Designing a minibinder against an HxlR family transcriptional regulator

The binder covered a mixed surface on a DNA-binding HxlR family transcriptional regulator from Actinomycetes. On one side lay a helical patch with exposed hydrophobic side chains, on the other a pair of strands joined by a proline-rich loop, and arginines bordered both.

Target sequence (possibly a single domain of the protein): MKVRTRLTHCAVEAAMQVVTGKWKVHILWALSPRPRRFGELRRLLPGVSEKVLIDQLRELMTDEIVHRDSQPGPVPHVEYSLTARGAALNEALRPLGAWGREHL

Starting binder, 79 residues: GLSPEQRRAFDRIRRRIAPKSPEVLAAFERFVAAVEDPGASEEEVADANGRLEMLLFAHGLPELYDEVEELVRSIAADR

The predicted pose of the binder on its target:
Amino acid sequence: MKVRTRLTHCAVEAAMQVVTGKWKVHILWALSPRPRRFGELRRLLPGVSEKVLIDQLRELMTDEIVHRDSQPGPVPHVEYSLTARGAALNEALRPLGAWGREHL
Amino acid sequence: GLSPEQRRAFDRIRRRIAPKSPEVLAAFERFVAAVEDPGASEEEVADANGRLEMLLFAHGLPELYDEVEELVRSIAADR
Repeated sequence: MKVRTRLTHCAVEAAMQVVTGKWKVHILWALSPRPRRFGELRRLLPGVSEKVLIDQLRELMTDEIVHRDSQPGPVPHVEYSLTARGAALNEALRPLGAWGREHL
Repeated sequence: GLSPEQRRAFDRIRRRIAPKSPEVLAAFERFVAAVEDPGASEEEVADANGRLEMLLFAHGLPELYDEVEELVRSIAADR
């Protein structure tokens, strides 16, 4: 069952709630090029604590923005990746970033 | 069972982890057990692997992960 859906009055507010949190947009950026293991994400996000990163990833997975995939092999391991929904969210955030660079 | 060489590596790593964190020790033992268990699914092994990686980073011991990977690759090759 997903984490409790927040009450919203418009679609923009609902979308912003998905990326609420200091690190979620940075995680989306780090996962944009390719899937990554936890240690790689931690190194790409200096200043984030391991606990915060774990919590932020969990929330993004609950919202189906990030997927946690087991990778096969002699010793299977885990990678994190953007879902199609997460990739679409990144694309939607791009013009918002441009607006921010221009006006803030 | 582990071979004598694998047992020595397991015990060496365990001795380095045990005084620092019981949580990391439990995660290490669970991961090795999952690799040894022919009934464990790939997902179960991957989950144990990922948890140990996270805990080693959180406790300032990321360098031990390479040694753990070497041990479990050896165990997996015997299966």

In the starting design, the binder's third helix ran across this surface, from the target's Pro72 and Pro76 to its Phe38 and Ile54, while the fourth helix reached the target's Arg37 and Val75. Every structure and effect described here came from computer prediction, and none was measured. Each variant was made from the best design up to that point, called the current lead, and was compared with it.

Variant 1. The binder's Glu42 to Tyr and Ala46 to Tyr together made the modelled interface deteriorate sharply. In the starting design, Glu42 lay against the target's Pro72 and Pro76, and Ala46 was tucked among the target's Ser70, Pro76 and His77. The variant could not be placed reliably on the target, so its new contacts were unknown. A tyrosine needs far more room than an alanine, making crowding at position 46 plausible, but this pair alone could not separate the swaps.

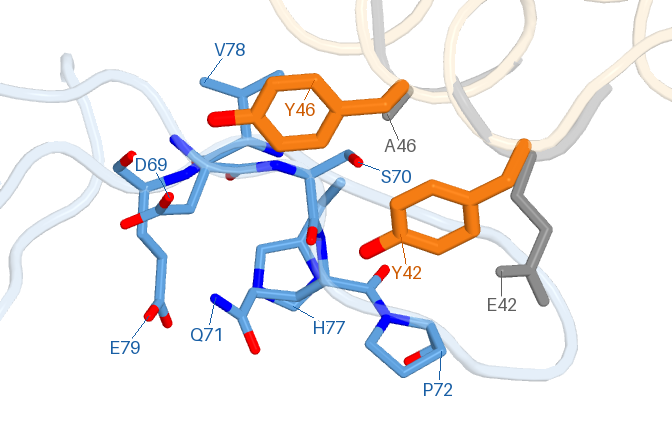
Glu42 to Tyr and Ala46 to Tyr, overlaid on the earlier pose near the target's Ser70, Gln71, Pro72 and His77, with old side chains gray, new ones orange and target residues blue. In every panel, a dashed line is a polar contact in that particular model; the text goes by what most predictions agree on, which may be fewer bonds.

Variant 2. Swapping the binder's Glu53 to Arg caused a large fall in predicted affinity. The glutamate, in the third helix, had formed a salt bridge with the target's Arg37, and without it no dependable binding arrangement emerged. The swap put a positive charge beside another positive charge, so lost attraction and added repulsion were the likely causes.

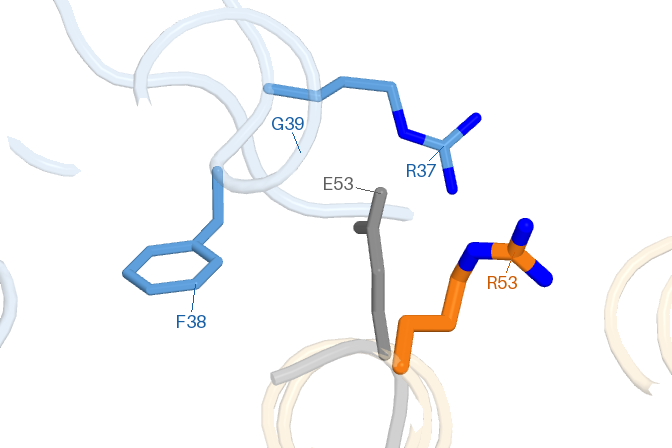
Glu53 to Arg, overlaid on the earlier pose beside the target's Arg37, Phe38 and Gly39.

Variant 3. With the binder's Glu42 to Tyr on its own, the modelled interface improved greatly. The tyrosine kept the glutamate's contacts with the target's Pro72 and Pro76 and extended to its Ser70 and Gln71. Aromatic rings pack well against prolines, and the broader side chain probably covered this loop more completely. The result also pointed to Tyr46 as the problem in variant 1. This design became the current lead, and Tyr42 was carried forward.

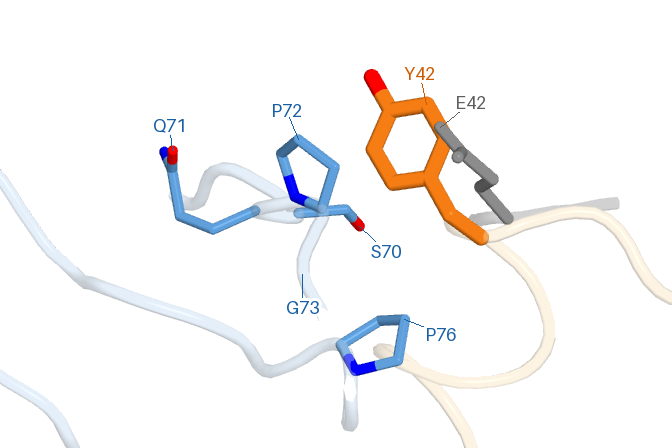
Glu42 to Tyr with the target's Ser70, Gln71, Pro72 and Pro76.

Variant 4. For the binder's Asn49 to Asp and Glu69 to Asp, the predicted effect was strongly negative. Asn49 had hydrogen-bonded to the backbone of the target's Pro76 and touched its His77, while Glu69, in the fourth helix, had a salt bridge to the target's Arg37. The variant's position on the target was uncertain. Both swaps look conservative, yet aspartate lacks the amide that can donate a hydrogen bond to a proline's carbonyl, and it has a shorter reach than glutamate. Either change could have been responsible.

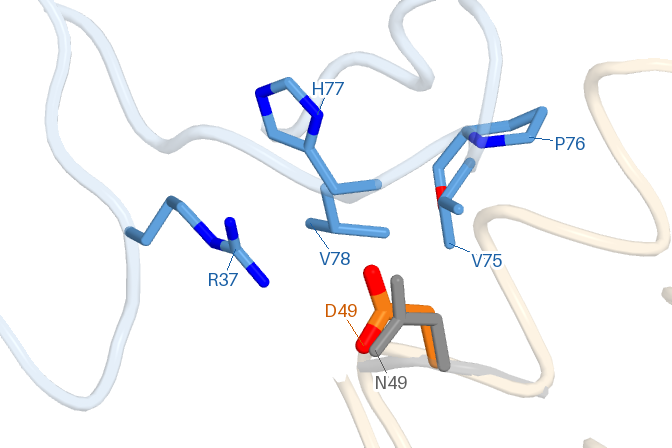
Asn49 to Asp, overlaid on the earlier pose near the target's Val75, Pro76 and His77.

Variant 5. Predicted affinity fell steeply when the binder's Phe31 to Met was combined with Phe57 to Leu. Phe31, in the second helix, had rested on the target's Val75, and Phe57 had spread over the target's Phe38, Gly39, Arg42 and Glu50. No trustworthy complex was obtained. The replacements were still hydrophobic but had no flat ring, which may have cost packing against the target or within the binder itself.

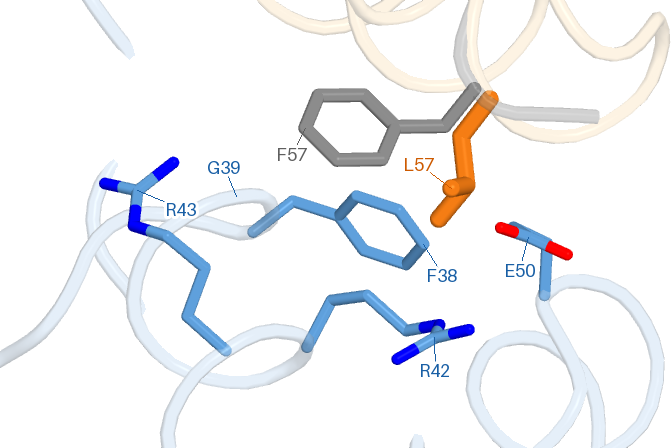
Phe57 to Leu, overlaid on the earlier pose among the target's Phe38, Gly39, Arg42 and Glu50.

Variant 6. The binder's Gly50 to Gln and Met54 to Ile produced a large improvement in the modelled interface. Gly50 had only grazed the target's Val78, whereas the glutamine hydrogen-bonded to the target's Arg68 and Tyr80 and packed against its Val78 and Tyr80. The binder's new Ile54 met the target's Phe38 and Ile54, as the methionine had. Elsewhere, the binder's Ala58 picked up the target's Glu50, but Asn49 lost the target's His77 and Phe57 lost its Phe38 and Gly39. Filling the gap at position 50 with a hydrogen-bonding side chain was the most visible explanation, although the less flexible isoleucine may have contributed. Both swaps passed into the current lead.

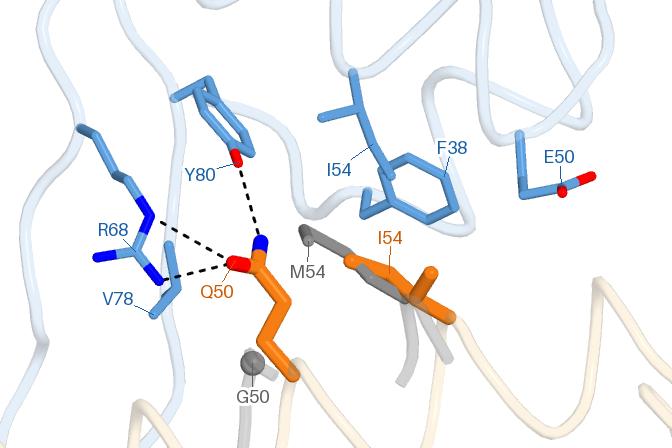
Gly50 to Gln and Met54 to Ile with the target's Phe38, Ile54, Arg68, Val78 and Tyr80.

Variant 7. Changing the binder's Glu43 to Asp was predicted to be harmful. The glutamate had leaned on the target's Ser70, and the shorter aspartate hydrogen-bonded to that serine instead. The binder's Phe57 regained the target's Gly39, but Tyr42 lost its contact with the target's Gln71. The new bond may have come at the expense of the neighbouring tyrosine's fit, a reminder that an added hydrogen bond need not be a net gain.

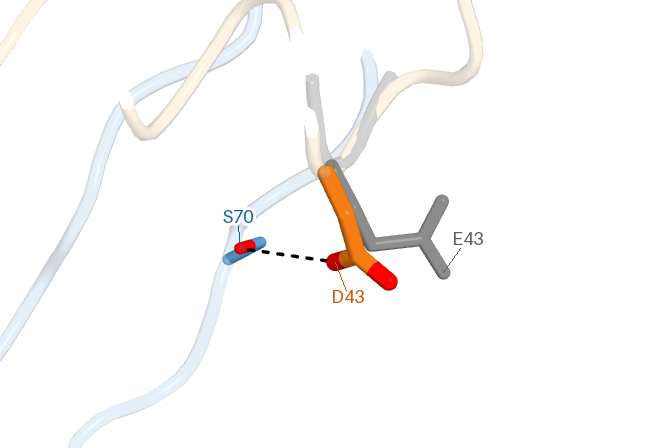
Glu43 to Asp beside the target's Ser70.

Variant 8. After the binder's Asp47 to Glu and Tyr65 to Trp, the modelled interface deteriorated badly. Asp47 had formed a salt bridge with the target's Arg68, and Tyr65, in the fourth helix, had hydrogen-bonded to the target's Arg37. The variant found no reliable placement. Glutamate kept the charge but may have been too long for the site, while tryptophan gave up the tyrosine's hydroxyl and added bulk. This result could not say which mattered.

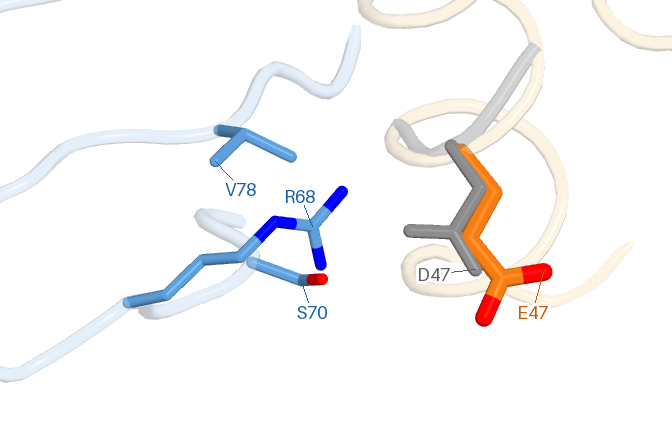
Asp47 to Glu, overlaid on the earlier pose near the target's Arg68, Ser70 and Val78.

Variant 9. Pairing the binder's Phe31 to Met with Asn49 to Tyr had a large negative predicted effect. Phe31 had touched the target's Val75, and Asn49 had bonded to the backbone of its Pro76, but the variant's contacts could not be established. A tyrosine would be unlikely to reproduce that short backbone bond. However, Met31 had also been present in variant 5, so it remained a suspect too.

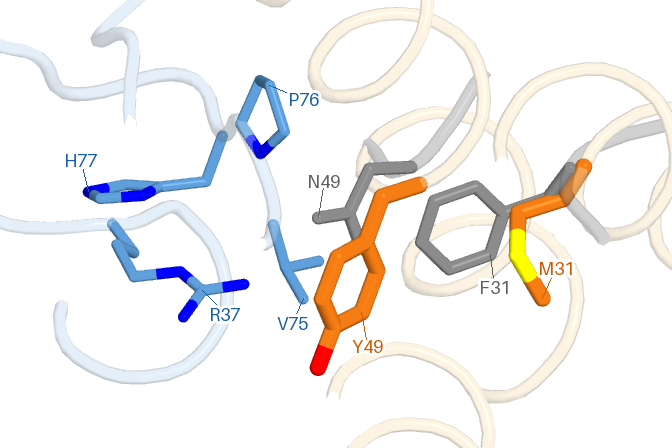
Phe31 to Met and Asn49 to Tyr, overlaid on the earlier pose near the target's Val75, Pro76 and His77.

Variant 10. The binder's Arg51 to Asp and Tyr65 to Trp were together predicted to be harmless, leaving the modelled interface about as good as before. Position 51 made no consistent contact with the target in either form. Trp65 packed against the target's Arg37 in place of the tyrosine's hydrogen bond, while the binder's Gln50 gained the target's Phe38 and Phe57 gained its Gly39 and Arg43. Packing apparently could stand in for the lost bond, which made Glu47 the likelier cause of the drop in variant 8. Neither swap was kept.

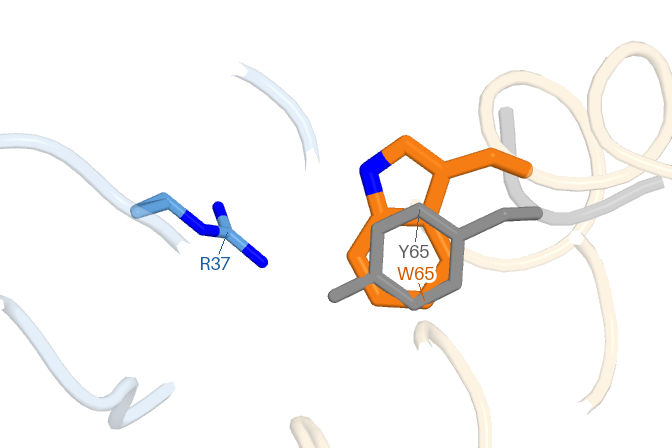
Tyr65 to Trp beside the target's Arg37.

Variant 11. With the binder's Pro38 to Ser and Gln50 to Gly, predicted affinity fell a long way. Position 38, in a loop, had no lasting contact with the target before or after. Returning to glycine at position 50 removed the hydrogen bonds to the target's Arg68 and Tyr80 and the packing on its Val78 and Tyr80, and the binder shifted on the target. This supported an anchoring role for Gln50, though an effect of losing the loop proline could not be excluded.

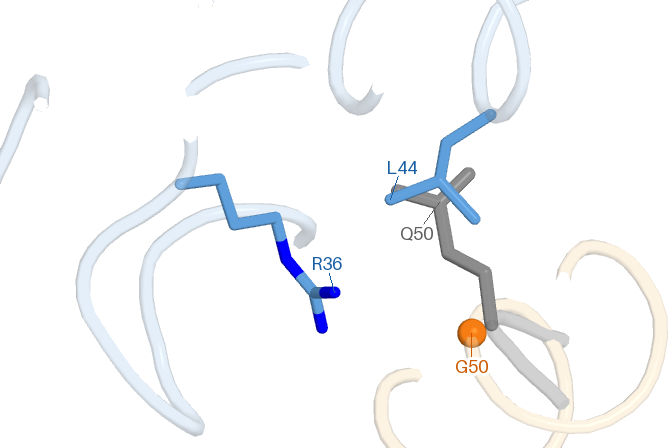
Gln50 to Gly, with the earlier binder overlaid on the new pose and the target's Arg36 and Leu44 drawn.

Variant 12. The binder's Gln50 to Met and Ile54 to Thr were predicted to be very harmful as a pair, and the complex could no longer be modelled with confidence. Methionine is about the size of glutamine but could not be expected to replace its hydrogen bonds to the target's Arg68 and Tyr80. Threonine is branched like isoleucine but smaller and more polar, probably a poorer match for the target's Phe38 and Ile54. The loss could not be assigned to either swap.

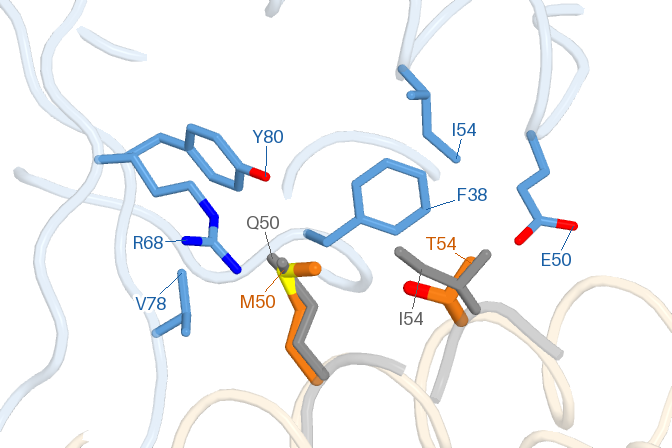
Gln50 to Met and Ile54 to Thr with the target's Phe38, Ile54, Arg68, Val78 and Tyr80.

Variant 13. The single swap of the binder's Asp47 to Lys made the modelled interface deteriorate severely. The aspartate had been paired with the target's Arg68, and the lysine variant had no well-defined place on the target. Charge repulsion was the simplest reading. Taken with variant 8, the result suggested that this site needed a side chain that was short as well as acidic.

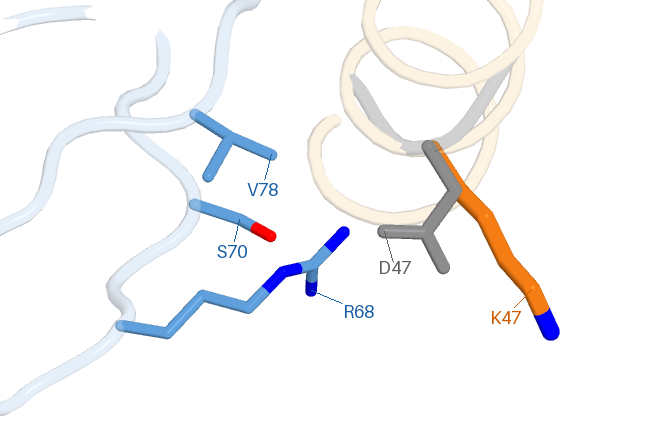
Asp47 to Lys, overlaid on the earlier pose near the target's Arg68, Ser70 and Val78.

Variant 14. Predicted affinity rose with the binder's Val45 to Thr and Ala58 to Gly. Thr45 sat on the target's Pro76 just as the valine had, and Gly58 only brushed the target's Glu50, against which the alanine had packed. The binder's Glu53 gained the target's Phe38, and Phe57 regained its Phe38 and Gly39, while Phe31 lost the target's Val75 and Gln50 stopped packing on its Tyr80. The contacts at the swapped positions did not explain the gain, though a slight resettling of the third helix might have. Both swaps joined the current lead.

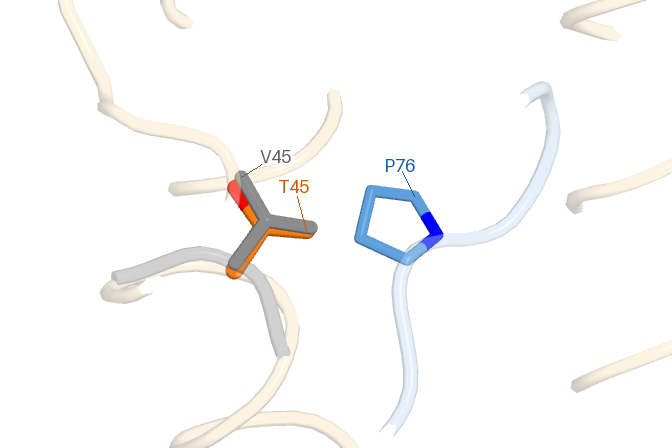
Val45 to Thr beside the target's Pro76.

Variant 15. The predicted effect of the binder's Asn49 to Phe with Glu53 to Gln was heavily negative. Asn49 had held the backbone of the target's Pro76. In the current lead, Glu53 lay against the target's Phe38 and hydrogen-bonded to the backbone of its Gly39. The variant gave no credible bound structure. Phenylalanine's side chain cannot make the asparagine's bond, and neutral glutamine, like the arginine in variant 2, removed a negative charge from an arginine-rich patch. Either could have accounted for the result.

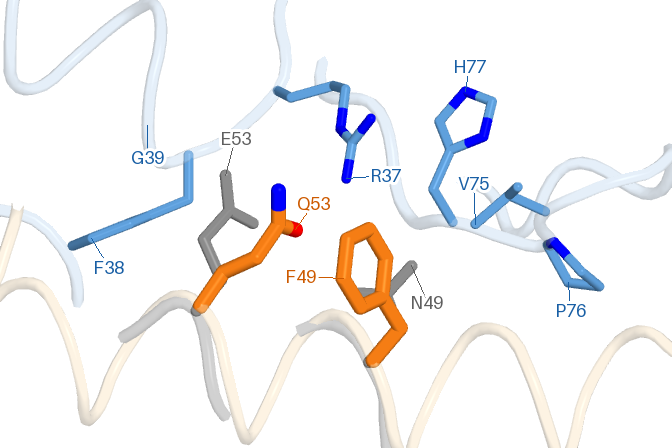
Asn49 to Phe and Glu53 to Gln, overlaid on the earlier pose near the target's Arg37, Phe38, Gly39 and Pro76.

Variant 16. When the binder's Glu43 to Arg accompanied Ile54 to Arg, predicted affinity fell. The binder's Arg43 still touched the target's Ser70. Its Arg54 kept the isoleucine's contacts with the target's Phe38, Glu50 and Ile54 and added a salt bridge to that Glu50. The binder's Phe31 regained the target's Val75, and Gln50 packed on its Tyr80 again. However, the target's Arg43 lost both its packing with the binder's Phe57 and its salt bridge with the binder's Asp66, and the binder's Arg73 left the target's Val75. These losses, perhaps with the cost of adding positive charge near a basic surface, seemed to outweigh the new salt bridge.

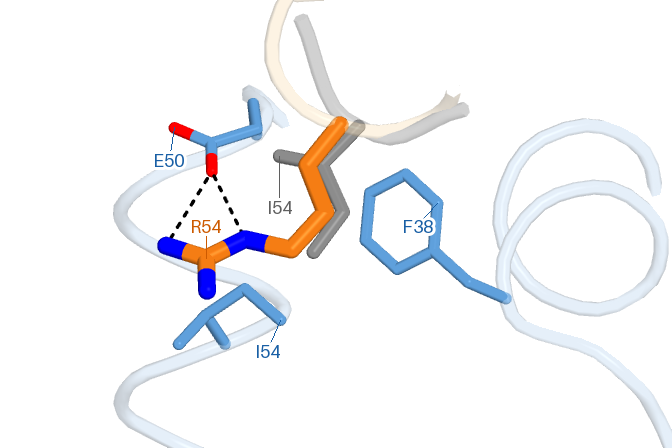
Ile54 to Arg with the target's Phe38, Glu50 and Ile54.

The best design overall was variant 14, which carried Glu42 to Tyr, Val45 to Thr, Gly50 to Gln, Met54 to Ile and Ala58 to Gly. Its interface was modelled with confidence, and its predicted affinity was far above that of the starting design.

Final binder: GLSPEQRRAFDRIRRRIAPKSPEVLAAFERFVAAVEDPGASYEETADANQRLEILLFGHGLPELYDEVEELVRSIAADR

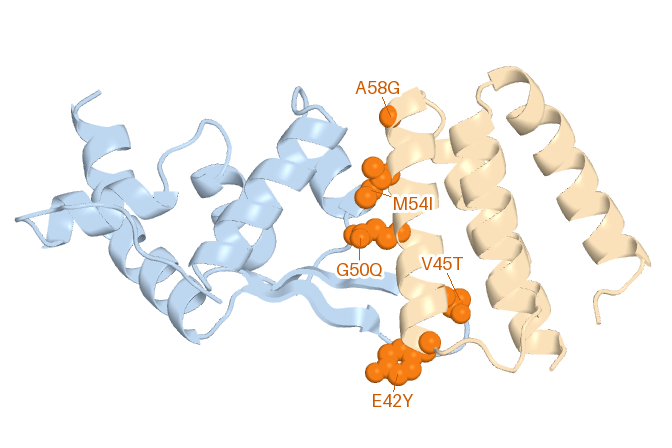
The whole final complex, with the target pale blue, the binder pale orange and the side chains that differ from the start shown as orange spheres.

On this target, the predictions favored a binder whose third helix carried most of the interface. Against the proline-rich loop, they favored tyrosine at binder position 42, a small residue at 46 and asparagine at 49 to bond with the backbone of the target's Pro76. Along the strands, they favored aspartate at 47 for the target's Arg68 and glutamine at 50 for its Arg68 and Tyr80. Over the target's Phe38, they favored glutamate at 53, a hydrophobic residue such as isoleucine at 54 and phenylalanine at 57. In the fourth helix, an aromatic residue at 65 and glutamate at 69 met the target's Arg37, and Asp66 paired with its Arg43. Single swaps gave direct support to the choices at binder positions 42, 43 (glutamate over aspartate), 47 and 53, while the rest depended on paired swaps or contacts alone. The predictions argued most clearly against positive charge at 47 or 53. They also cautioned against bulk at 46, replacing Asn49, Gln50 or Phe31, and assuming that aspartate and glutamate were interchangeable.